# Fitting a minibinder to a phage tail assembly protein

The binder covers a two-part surface on its target, a phage tail assembly protein from Cyanophyceae. One part is a short strand with the loop leading into it, and the other is a helix bearing both charged and hydrophobic side chains. The binder itself is a helical protein of 66 residues.

Target sequence: MSEDFRSEFPFTLPRGLLDDQGQLHKKGMMRLATARDEMAVQNDSRVQENPAYGVLVMLARVITRLGTLAPLTPELLESLFTRDIGYLRELYNRLNQQGNAHIPAQCPYCSNQFAVELALSGES

Starting binder sequence: SEARYRELIARTEDLRRYFAARGSDYADFVAREIRMLQETHAGNGGLSEKDEAHAERFIEMMQLEM

Predicted structure:
Amino acid sequence: MSEDFRSEFPFTLPRGLLDDQGQLHKKGMMRLATARDEMAVQNDSRVQENPAYGVLVMLARVITRLGTLAPLTPELLESLFTRDIGYLRELYNRLNQQGNAHIPAQCPYCSNQFAVELALSGES
Amino acid sequence: SEARYRELIARTEDLRRYFAARGSDYADFVAREIRMLQETHAGNGGLSEKDEAHAERFIEMMQLEM
Repeated sequence: MSEDFRSEFPFTLPRGLLDDQGQLHKKGMMRLATARDEMAVQNDSRVQENPAYGVLVMLARVITRLGTLAPLTPELLESLFTRDIGYLRELYNRLNQQGNAHIPAQCPYCSNQFAVELALSGES
Repeated sequence: SEARYRELIARTEDLRRYFAARGSDYADFVAREIRMLQETHAGNGGLSEKDEAHAERFIEMMQLEM
């Protein structure tokens, strides 16, 4: 049942992650997040000390491939350029929210802030 | 901004067809984005500048995956 819906979305980093051998990794795959992922991020001790680290923990869970890099850990993702983190965060938010996109009756499209609100919903 | 709305819809429809032809999960995702654009336009009598920028950014993100 739950395995019937296994969407993975290819992505291309604007700049790319440069590894120790000078190879640039730009292409990856991202899956949708689950409630289990959100719980794991919230329970991570590093996230509890520094909520800003939560984005790296979540991305490490939902990015199923980034070039030939393995394993994909939050520590590895610390080397992402800020432009790439911003891109991945926006992709993540758009992929994980649009199923429950706001009804036009309130302020559906005029606010880019739902991306931030979704990232924070697991925290608050 | 009516001309820009029609252009955004047309470009996003092209993305949907591209991904649908490849069997990509992005096809359904793009289709929902199109519906949101249409609903916003109908509900507000047009798209705001922020709505247009949001849609253009979406298109740019998808074009990286073509």

All structures and all gains or losses in binding described here are computed, and none has been checked by experiment. Each variant carries one mutation and is compared with the parent, meaning the best design up to that point.

## 1. E65F

Problem: What happens when E65F puts phenylalanine in place of glutamate near the end of the binder's third helix?

Solution: The mutation is predicted to destabilize the complex greatly and is dropped. In the parent, Glu65 rests against target Phe11 and hydrogen bonds to Tyr87 and to both the backbone and side chain of Thr12. The variant has no reliable pose, plausibly because a bulky, nonpolar ring cannot make those bonds.

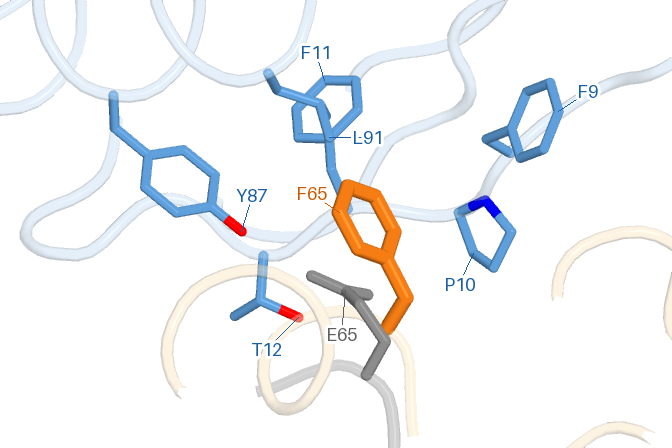
E65F is overlaid on the parent's pose near Phe11, Thr12 and Tyr87, with the old side chain gray, the new one orange and target residues blue. In every panel, a dashed line is a polar contact in that particular model; only those that persist from model to model count as bonds in the text.

## 2. Y26D

Problem: How does the binder fare with Y26D, which exchanges tyrosine for aspartate in its second helix?

Solution: The change is predicted to be severely damaging, so Tyr26 stays. This tyrosine lies against Phe9 and Pro10 of the target strand and hydrogen bonds to the Pro10 backbone. With aspartate, the binder cannot be placed confidently. A short, charged side chain probably makes a poor cover for this hydrophobic patch.

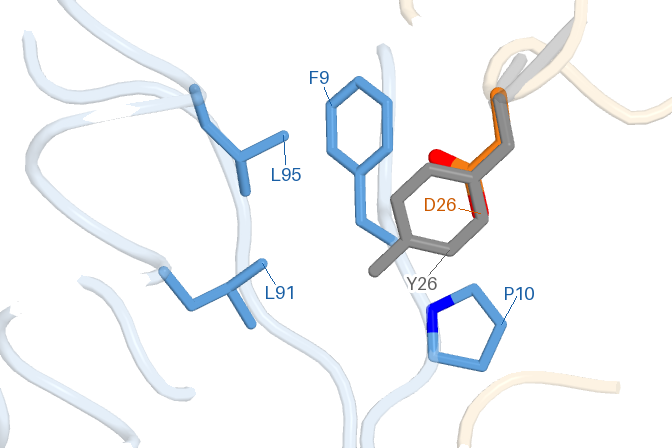
Y26D is laid onto the parent's pose beside target Phe9 and Pro10.

## 3. R57L

Problem: R57L replaces an arginine in the third helix with leucine. What is the effect?

Solution: Leucine is predicted to destabilize the complex, and the parent stands. Binder Arg57 leans on Glu90 of the target helix and forms a salt bridge with it. The variant's contacts are uncertain, but leucine has no charge to offer an acidic partner, which may contribute to the loss.

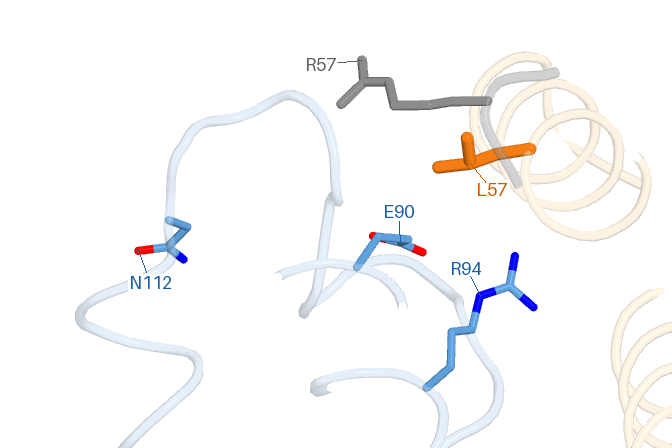
R57L is shown with target Glu90, Arg94 and Asn112.

## 4. E65W

Problem: What does E65W do by bringing tryptophan to binder position 65?

Solution: It is predicted to be highly damaging and is discarded. No dependable pose emerges to replace the glutamate's hold on target Phe11, Thr12 and Tyr87. Tryptophan can donate a hydrogen bond but cannot accept them as a carboxylate does, and its size may also crowd the strand.

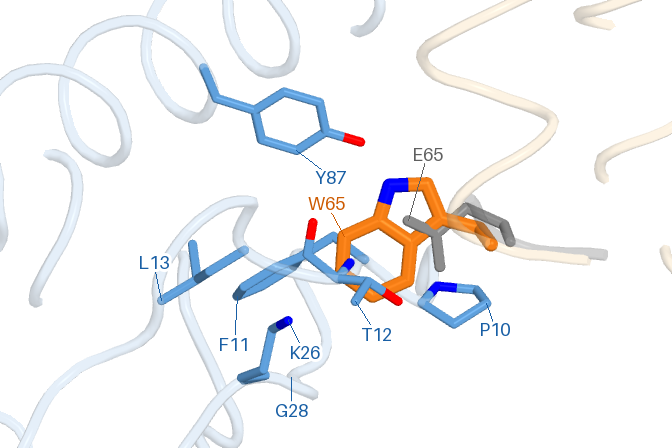
E65W is superimposed on the parent's pose near target Pro10, Phe11, Thr12 and Tyr87.

## 5. R57K

Problem: R57K trades one basic residue for another in the third helix. How does the complex respond?

Solution: Lysine is predicted to be damaging, so arginine is retained. The parent's salt bridge to target Glu90 remains chemically possible, yet the variant's placement is unresolved. Positive charge alone seems insufficient, and the broad, flat guanidinium group of arginine may pair better with the carboxylate.

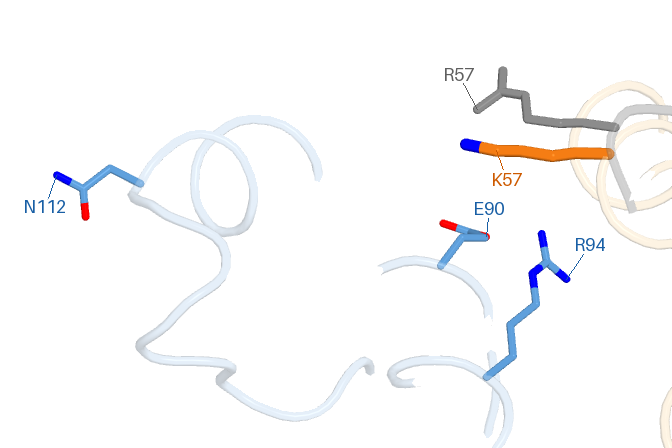
R57K appears alongside target Glu90, Arg94 and Asn112.

## 6. Y26F

Problem: What follows when Y26F turns the binder's Tyr26 into phenylalanine?

Solution: This mutation is predicted to destabilize the complex and is not kept. Phenylalanine preserves the ring that meets target Phe9 and Pro10 but lacks a hydroxyl to bond with the Pro10 backbone. Perhaps a rigid ring sits well here only when so anchored, though the variant's pose is too uncertain to tell.

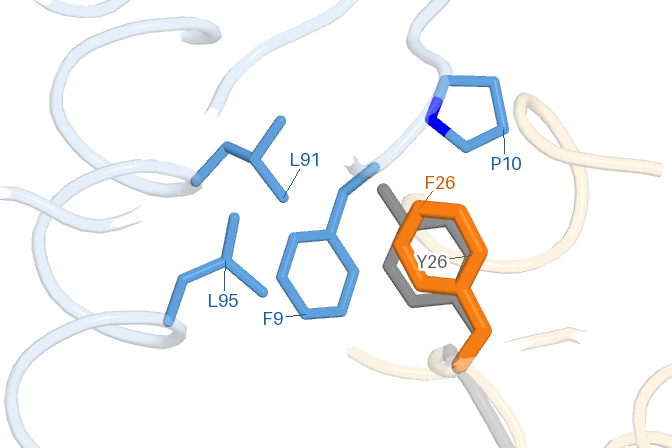
Y26F is set on the parent's pose among target Phe9, Pro10, Leu91 and Leu95.

## 7. G43R

Problem: G43R swaps a glycine in the second helix for arginine. What is the result?

Solution: The mutation is predicted to stabilize the complex, and this variant becomes the parent. Neither residue touches the target consistently, so direct contacts do not explain the gain. Arginine favors helices more than glycine does and may steady the binder's fold.

The binder also shifts on the target. In the new parent, its Glu33 forms a salt bridge with target Arg94, while its Glu65 no longer bonds to Tyr87.

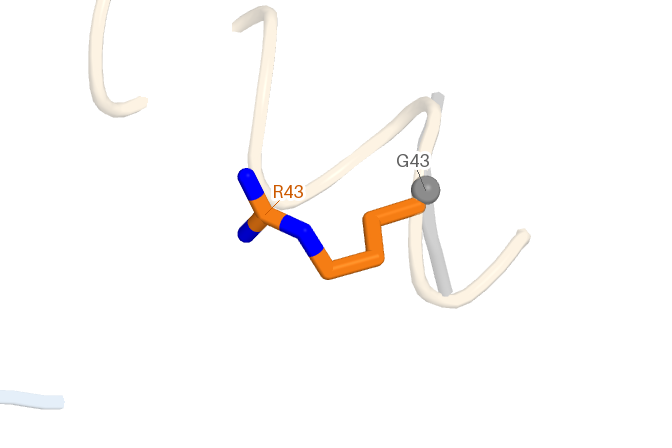
G43R is shown with the old binder laid onto the new pose and no target residue near enough to draw.

## 8. E33R

Problem: What comes of E33R, a change from glutamate to arginine in the second helix?

Solution: It is predicted to destabilize the complex strongly, and the G43R parent remains. The mutation removes the acidic partner of target Arg94, and no trustworthy pose is found. The likely cause is that an attraction has become a repulsion between positive charges.

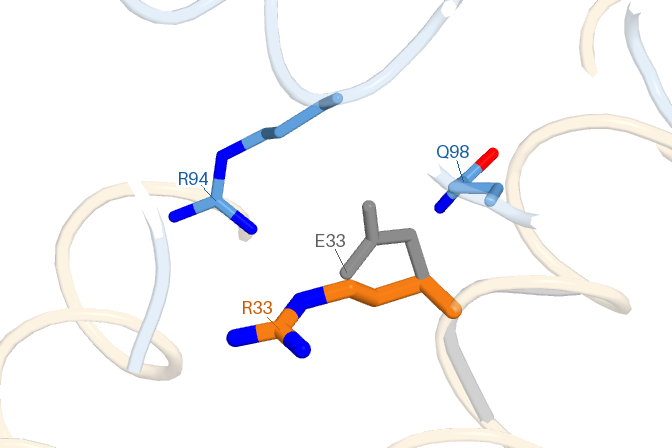
E33R is overlaid on the parent's pose next to target Arg94 and Gln98.

## 9. M61Q

Problem: M61Q substitutes glutamine for methionine in the third helix. How does the variant compare?

Solution: The substitution is predicted to be very damaging and is set aside. Binder Met61 nestles among target Tyr87, Glu90, Leu91 and Arg94, and its backbone hydrogen bonds to Tyr87. The variant cannot be positioned reliably. Glutamine has a similar reach, but its polar amide is probably costly to bury here.

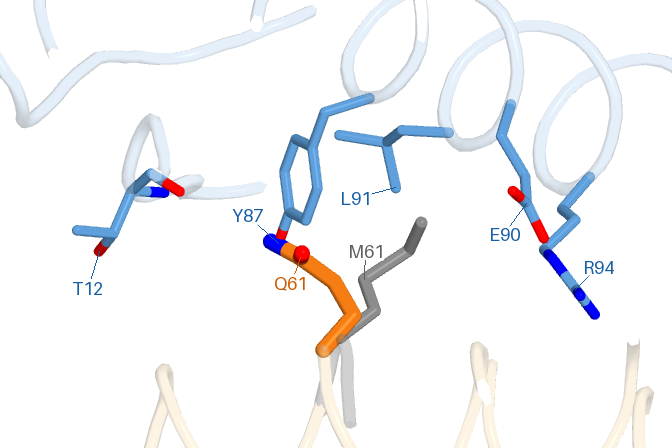
M61Q is placed on the parent's pose amid target Tyr87, Glu90, Leu91 and Arg94.

## 10. E65A

Problem: How does a small side chain fare at binder position 65, as in E65A?

Solution: Alanine is predicted to destabilize the complex, so Glu65 is kept. The glutamate's packing against target Phe11 and its hydrogen bonds to Thr12 disappear, and Ala65 only grazes Pro10. The binder shifts, allowing its Leu64 backbone to bond to Thr12, but this apparently does not repay the loss.

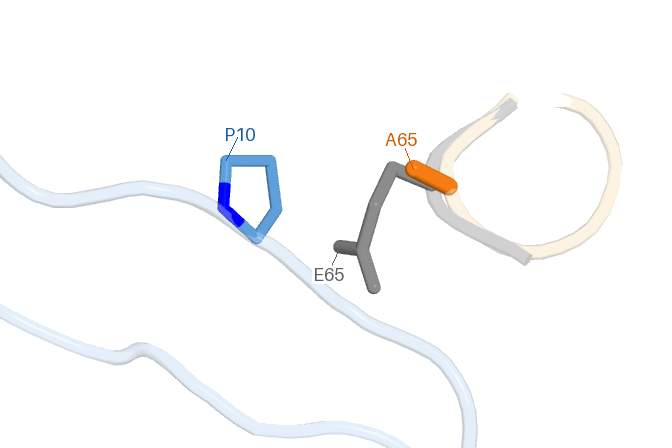
E65A is seen near target Pro10, with the old binder laid onto the new pose.

## 11. E65S

Problem: What happens when E65S puts serine at the same position?

Solution: Serine is predicted to be damaging, leaving the parent unchanged. It brushes target Pro10, Phe11 and Tyr87 without reproducing the glutamate's bonds to Thr12. In the shifted pose, binder Phe29 meets target Phe9 and the binder's Leu64 backbone bonds to Thr12. Although polar, serine seems too short to take over the glutamate's role.

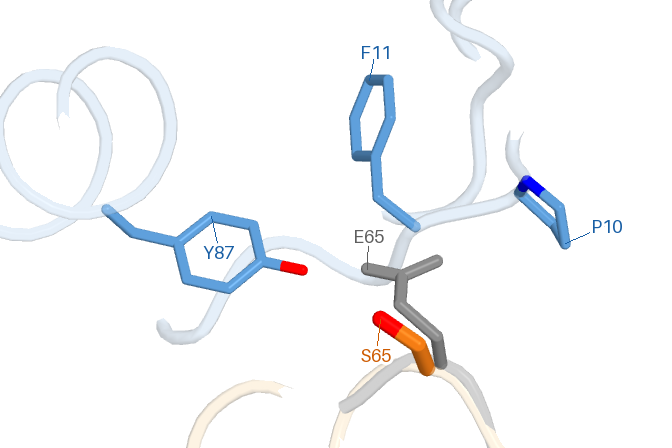
E65S is drawn with target Pro10, Phe11 and Tyr87, the old binder overlaid on the new pose.

## 12. H54Q

Problem: H54Q changes a histidine in the third helix to glutamine. What is the outcome?

Solution: The change is predicted to destabilize the complex and is not carried forward. Binder His54 lies against target Arg94 and hydrogen bonds to it through both backbone and side chain. The variant's arrangement is uncertain. Glutamine can also form hydrogen bonds, so the shape of the histidine ring may be what matters.

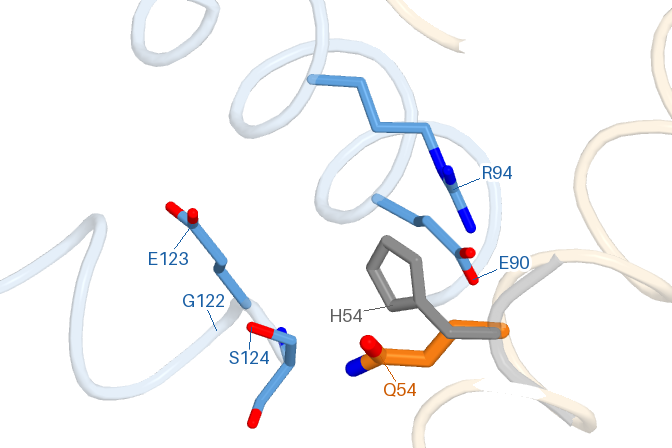
H54Q is laid onto the parent's pose near target Glu90 and Arg94.

## 13. Y26M

Problem: What is the effect of Y26M, which gives binder position 26 a methionine?

Solution: Methionine is predicted to be tolerated, with about the same standing as the parent, which keeps Tyr26. The binder shifts, and Met26 rests on target Arg6 and Pro10, giving up tyrosine's contact with Phe9 and its bond to the Pro10 backbone. That bond is evidently dispensable, perhaps because a flexible hydrophobic chain can find other packing.

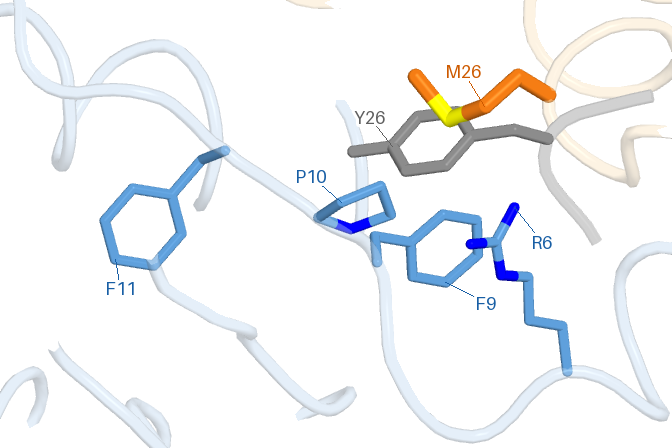
Y26M is shown with target Arg6, Phe9, Pro10 and Phe11.

## 14. M61L

Problem: M61L exchanges one hydrophobic residue for another in the third helix. What follows?

Solution: Leucine is predicted to destabilize the complex severely, so Met61 stays. Methionine's fit among target Tyr87, Glu90, Leu91 and Arg94 gives way to an undetermined pose. Together with M61Q, this suggests that the site needs a side chain that is nonpolar and also long and unbranched.

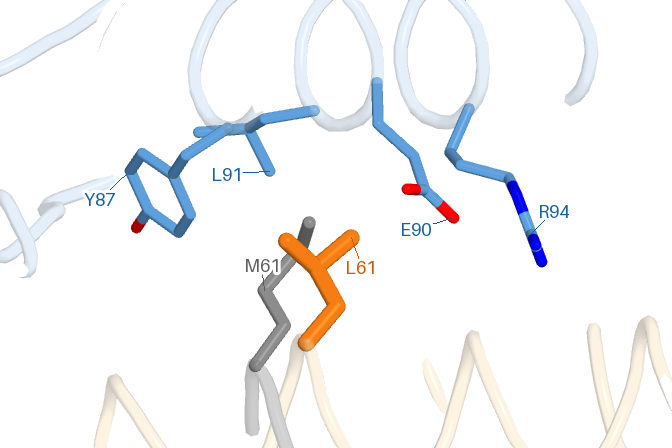
M61L appears among target Tyr87, Glu90, Leu91 and Arg94.

## 15. E33F

Problem: How does the complex respond to E33F, which places an aromatic ring in the second helix?

Solution: The mutation is predicted to be highly damaging and is dropped. Phenylalanine cannot maintain the salt bridge from binder Glu33 to target Arg94, and the variant has no convincing placement. Since neutral and positive replacements both fare badly, losing the negative charge is probably costly in itself.

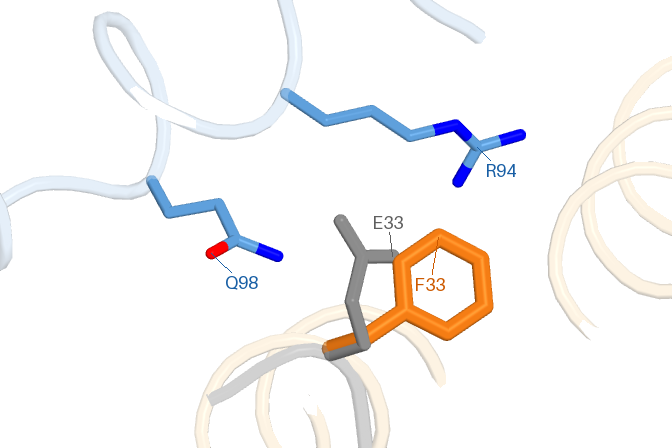
E33F is superimposed on the parent's pose beside target Arg94 and Gln98.

## 16. R57Y

Problem: What does R57Y do by introducing tyrosine at binder position 57?

Solution: It is predicted to destabilize the complex greatly, and the parent stands. Arg57 pairs with target Glu90 while sitting near the like charge of target Arg94. Tyrosine would remove that repulsion along with the salt bridge, but it yields no reliable pose. The pairing with Glu90 appears to outweigh the unfavorable neighbor.

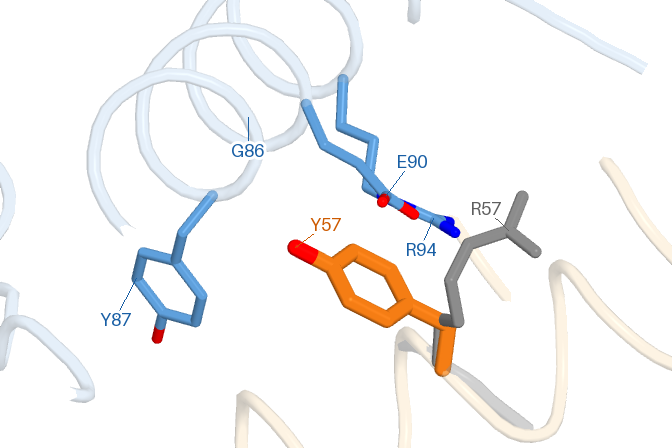
R57Y is set on the parent's pose near target Tyr87, Glu90 and Arg94.

## 17. D25Y

Problem: D25Y replaces an aspartate in the second helix with tyrosine. How does this variant fare?

Solution: Tyrosine is predicted to be severely damaging, so Asp25 remains. In the starting design this aspartate touches target Ser7, Glu8 and Phe9, but in the current parent it has no lasting contact. The variant's pose is unresolved, so contacts leave the result unexplained. A large ring might crowd the target's N-terminal segment.

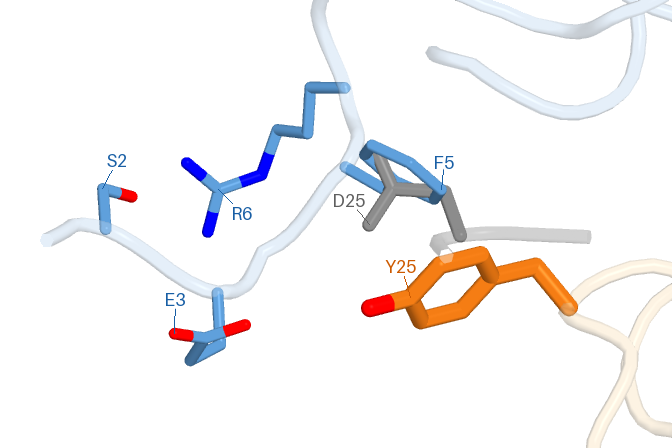
D25Y is shown with target Ser2, Glu3, Phe5 and Arg6.

## 18. F29V

Problem: What happens when F29V changes a phenylalanine in the second helix to valine?

Solution: Valine is predicted to be highly advantageous, and the variant becomes the parent, with G43R retained. Binder Phe29 lies against Arg94 and Leu95, both on the target helix. Val29 keeps Leu95 and trades Arg94 for Phe9 on the strand. The compact side chain may fit better between these hydrophobic residues, letting the binder settle against strand and helix together.

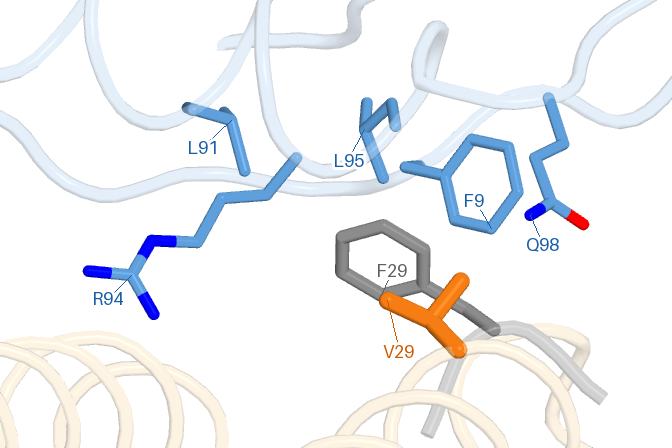
F29V is drawn with target Phe9, Leu91, Arg94, Leu95 and Gln98.

## 19. F58Y

Problem: F58Y adds a hydroxyl to a phenylalanine in the third helix. What is the result?

Solution: The addition is predicted to destabilize the complex strongly and is not kept. Binder Phe58 sits against target Arg94, whereas the tyrosine variant cannot be placed with confidence. The hydroxyl may lack room or a bonding partner, but the contacts do not settle this.

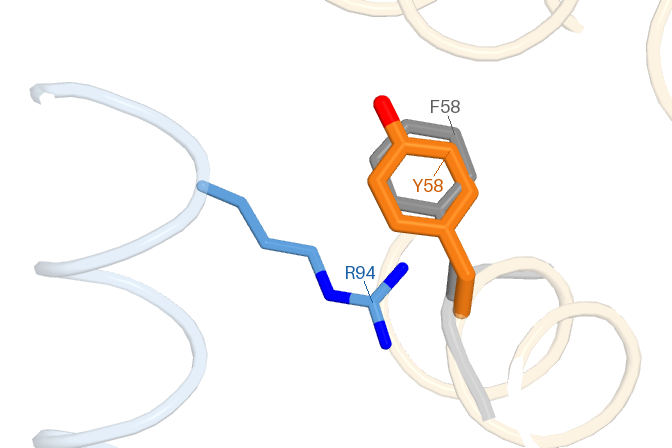
F58Y is overlaid on the parent's pose next to target Arg94.

## The best design

The best design in the series carries G43R and F29V. Together they are predicted to stabilize the complex greatly relative to the start, and the interface is modelled with confidence.

Final binder sequence: SEARYRELIARTEDLRRYFAARGSDYADVVAREIRMLQETHARNGGLSEKDEAHAERFIEMMQLEM

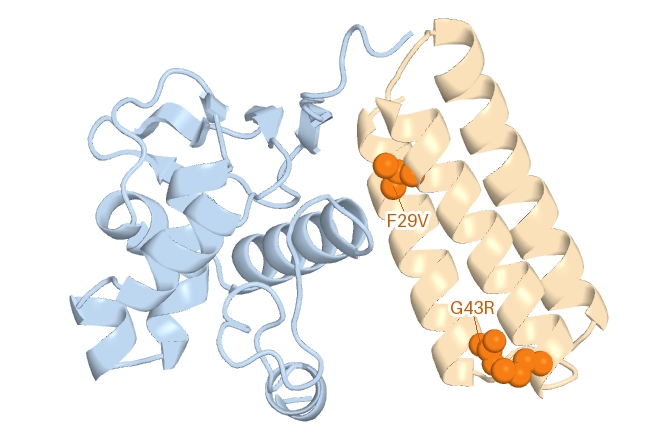
The final complex shows the target in pale blue and the binder in pale orange, with the side chains from G43R and F29V as orange spheres.

## What this target wants from a binder

Along the target helix, the predictions favor complementary charges and closely fitted packing. Target Arg94 is a hub, met by the negative charge of binder Glu33 and the rings of His54 and Phe58, while binder Arg32 bonds to its backbone. Target Glu90 is best served by arginine at position 57. Position 61 favors a long, flexible, nonpolar methionine against target Tyr87, Glu90 and Leu91.

Along the strand, the predictions favor glutamate at 65 to bond with target Thr12, and tyrosine or methionine at 26 to cover Pro10. A compact valine at 29 links target Phe9 and Leu95. Aspartate is preferred to tyrosine at 25, where it bonds to target Ser7 in the final design. Away from the interface, arginine is preferred to glycine at 43.

The predictions argue against bulky rings or very short side chains at 65, aspartate at 26, and giving up the charges at 33 and 57. They also caution against assuming that similar residues are interchangeable, since Y26F, R57K, F58Y and M61L are all predicted to weaken binding.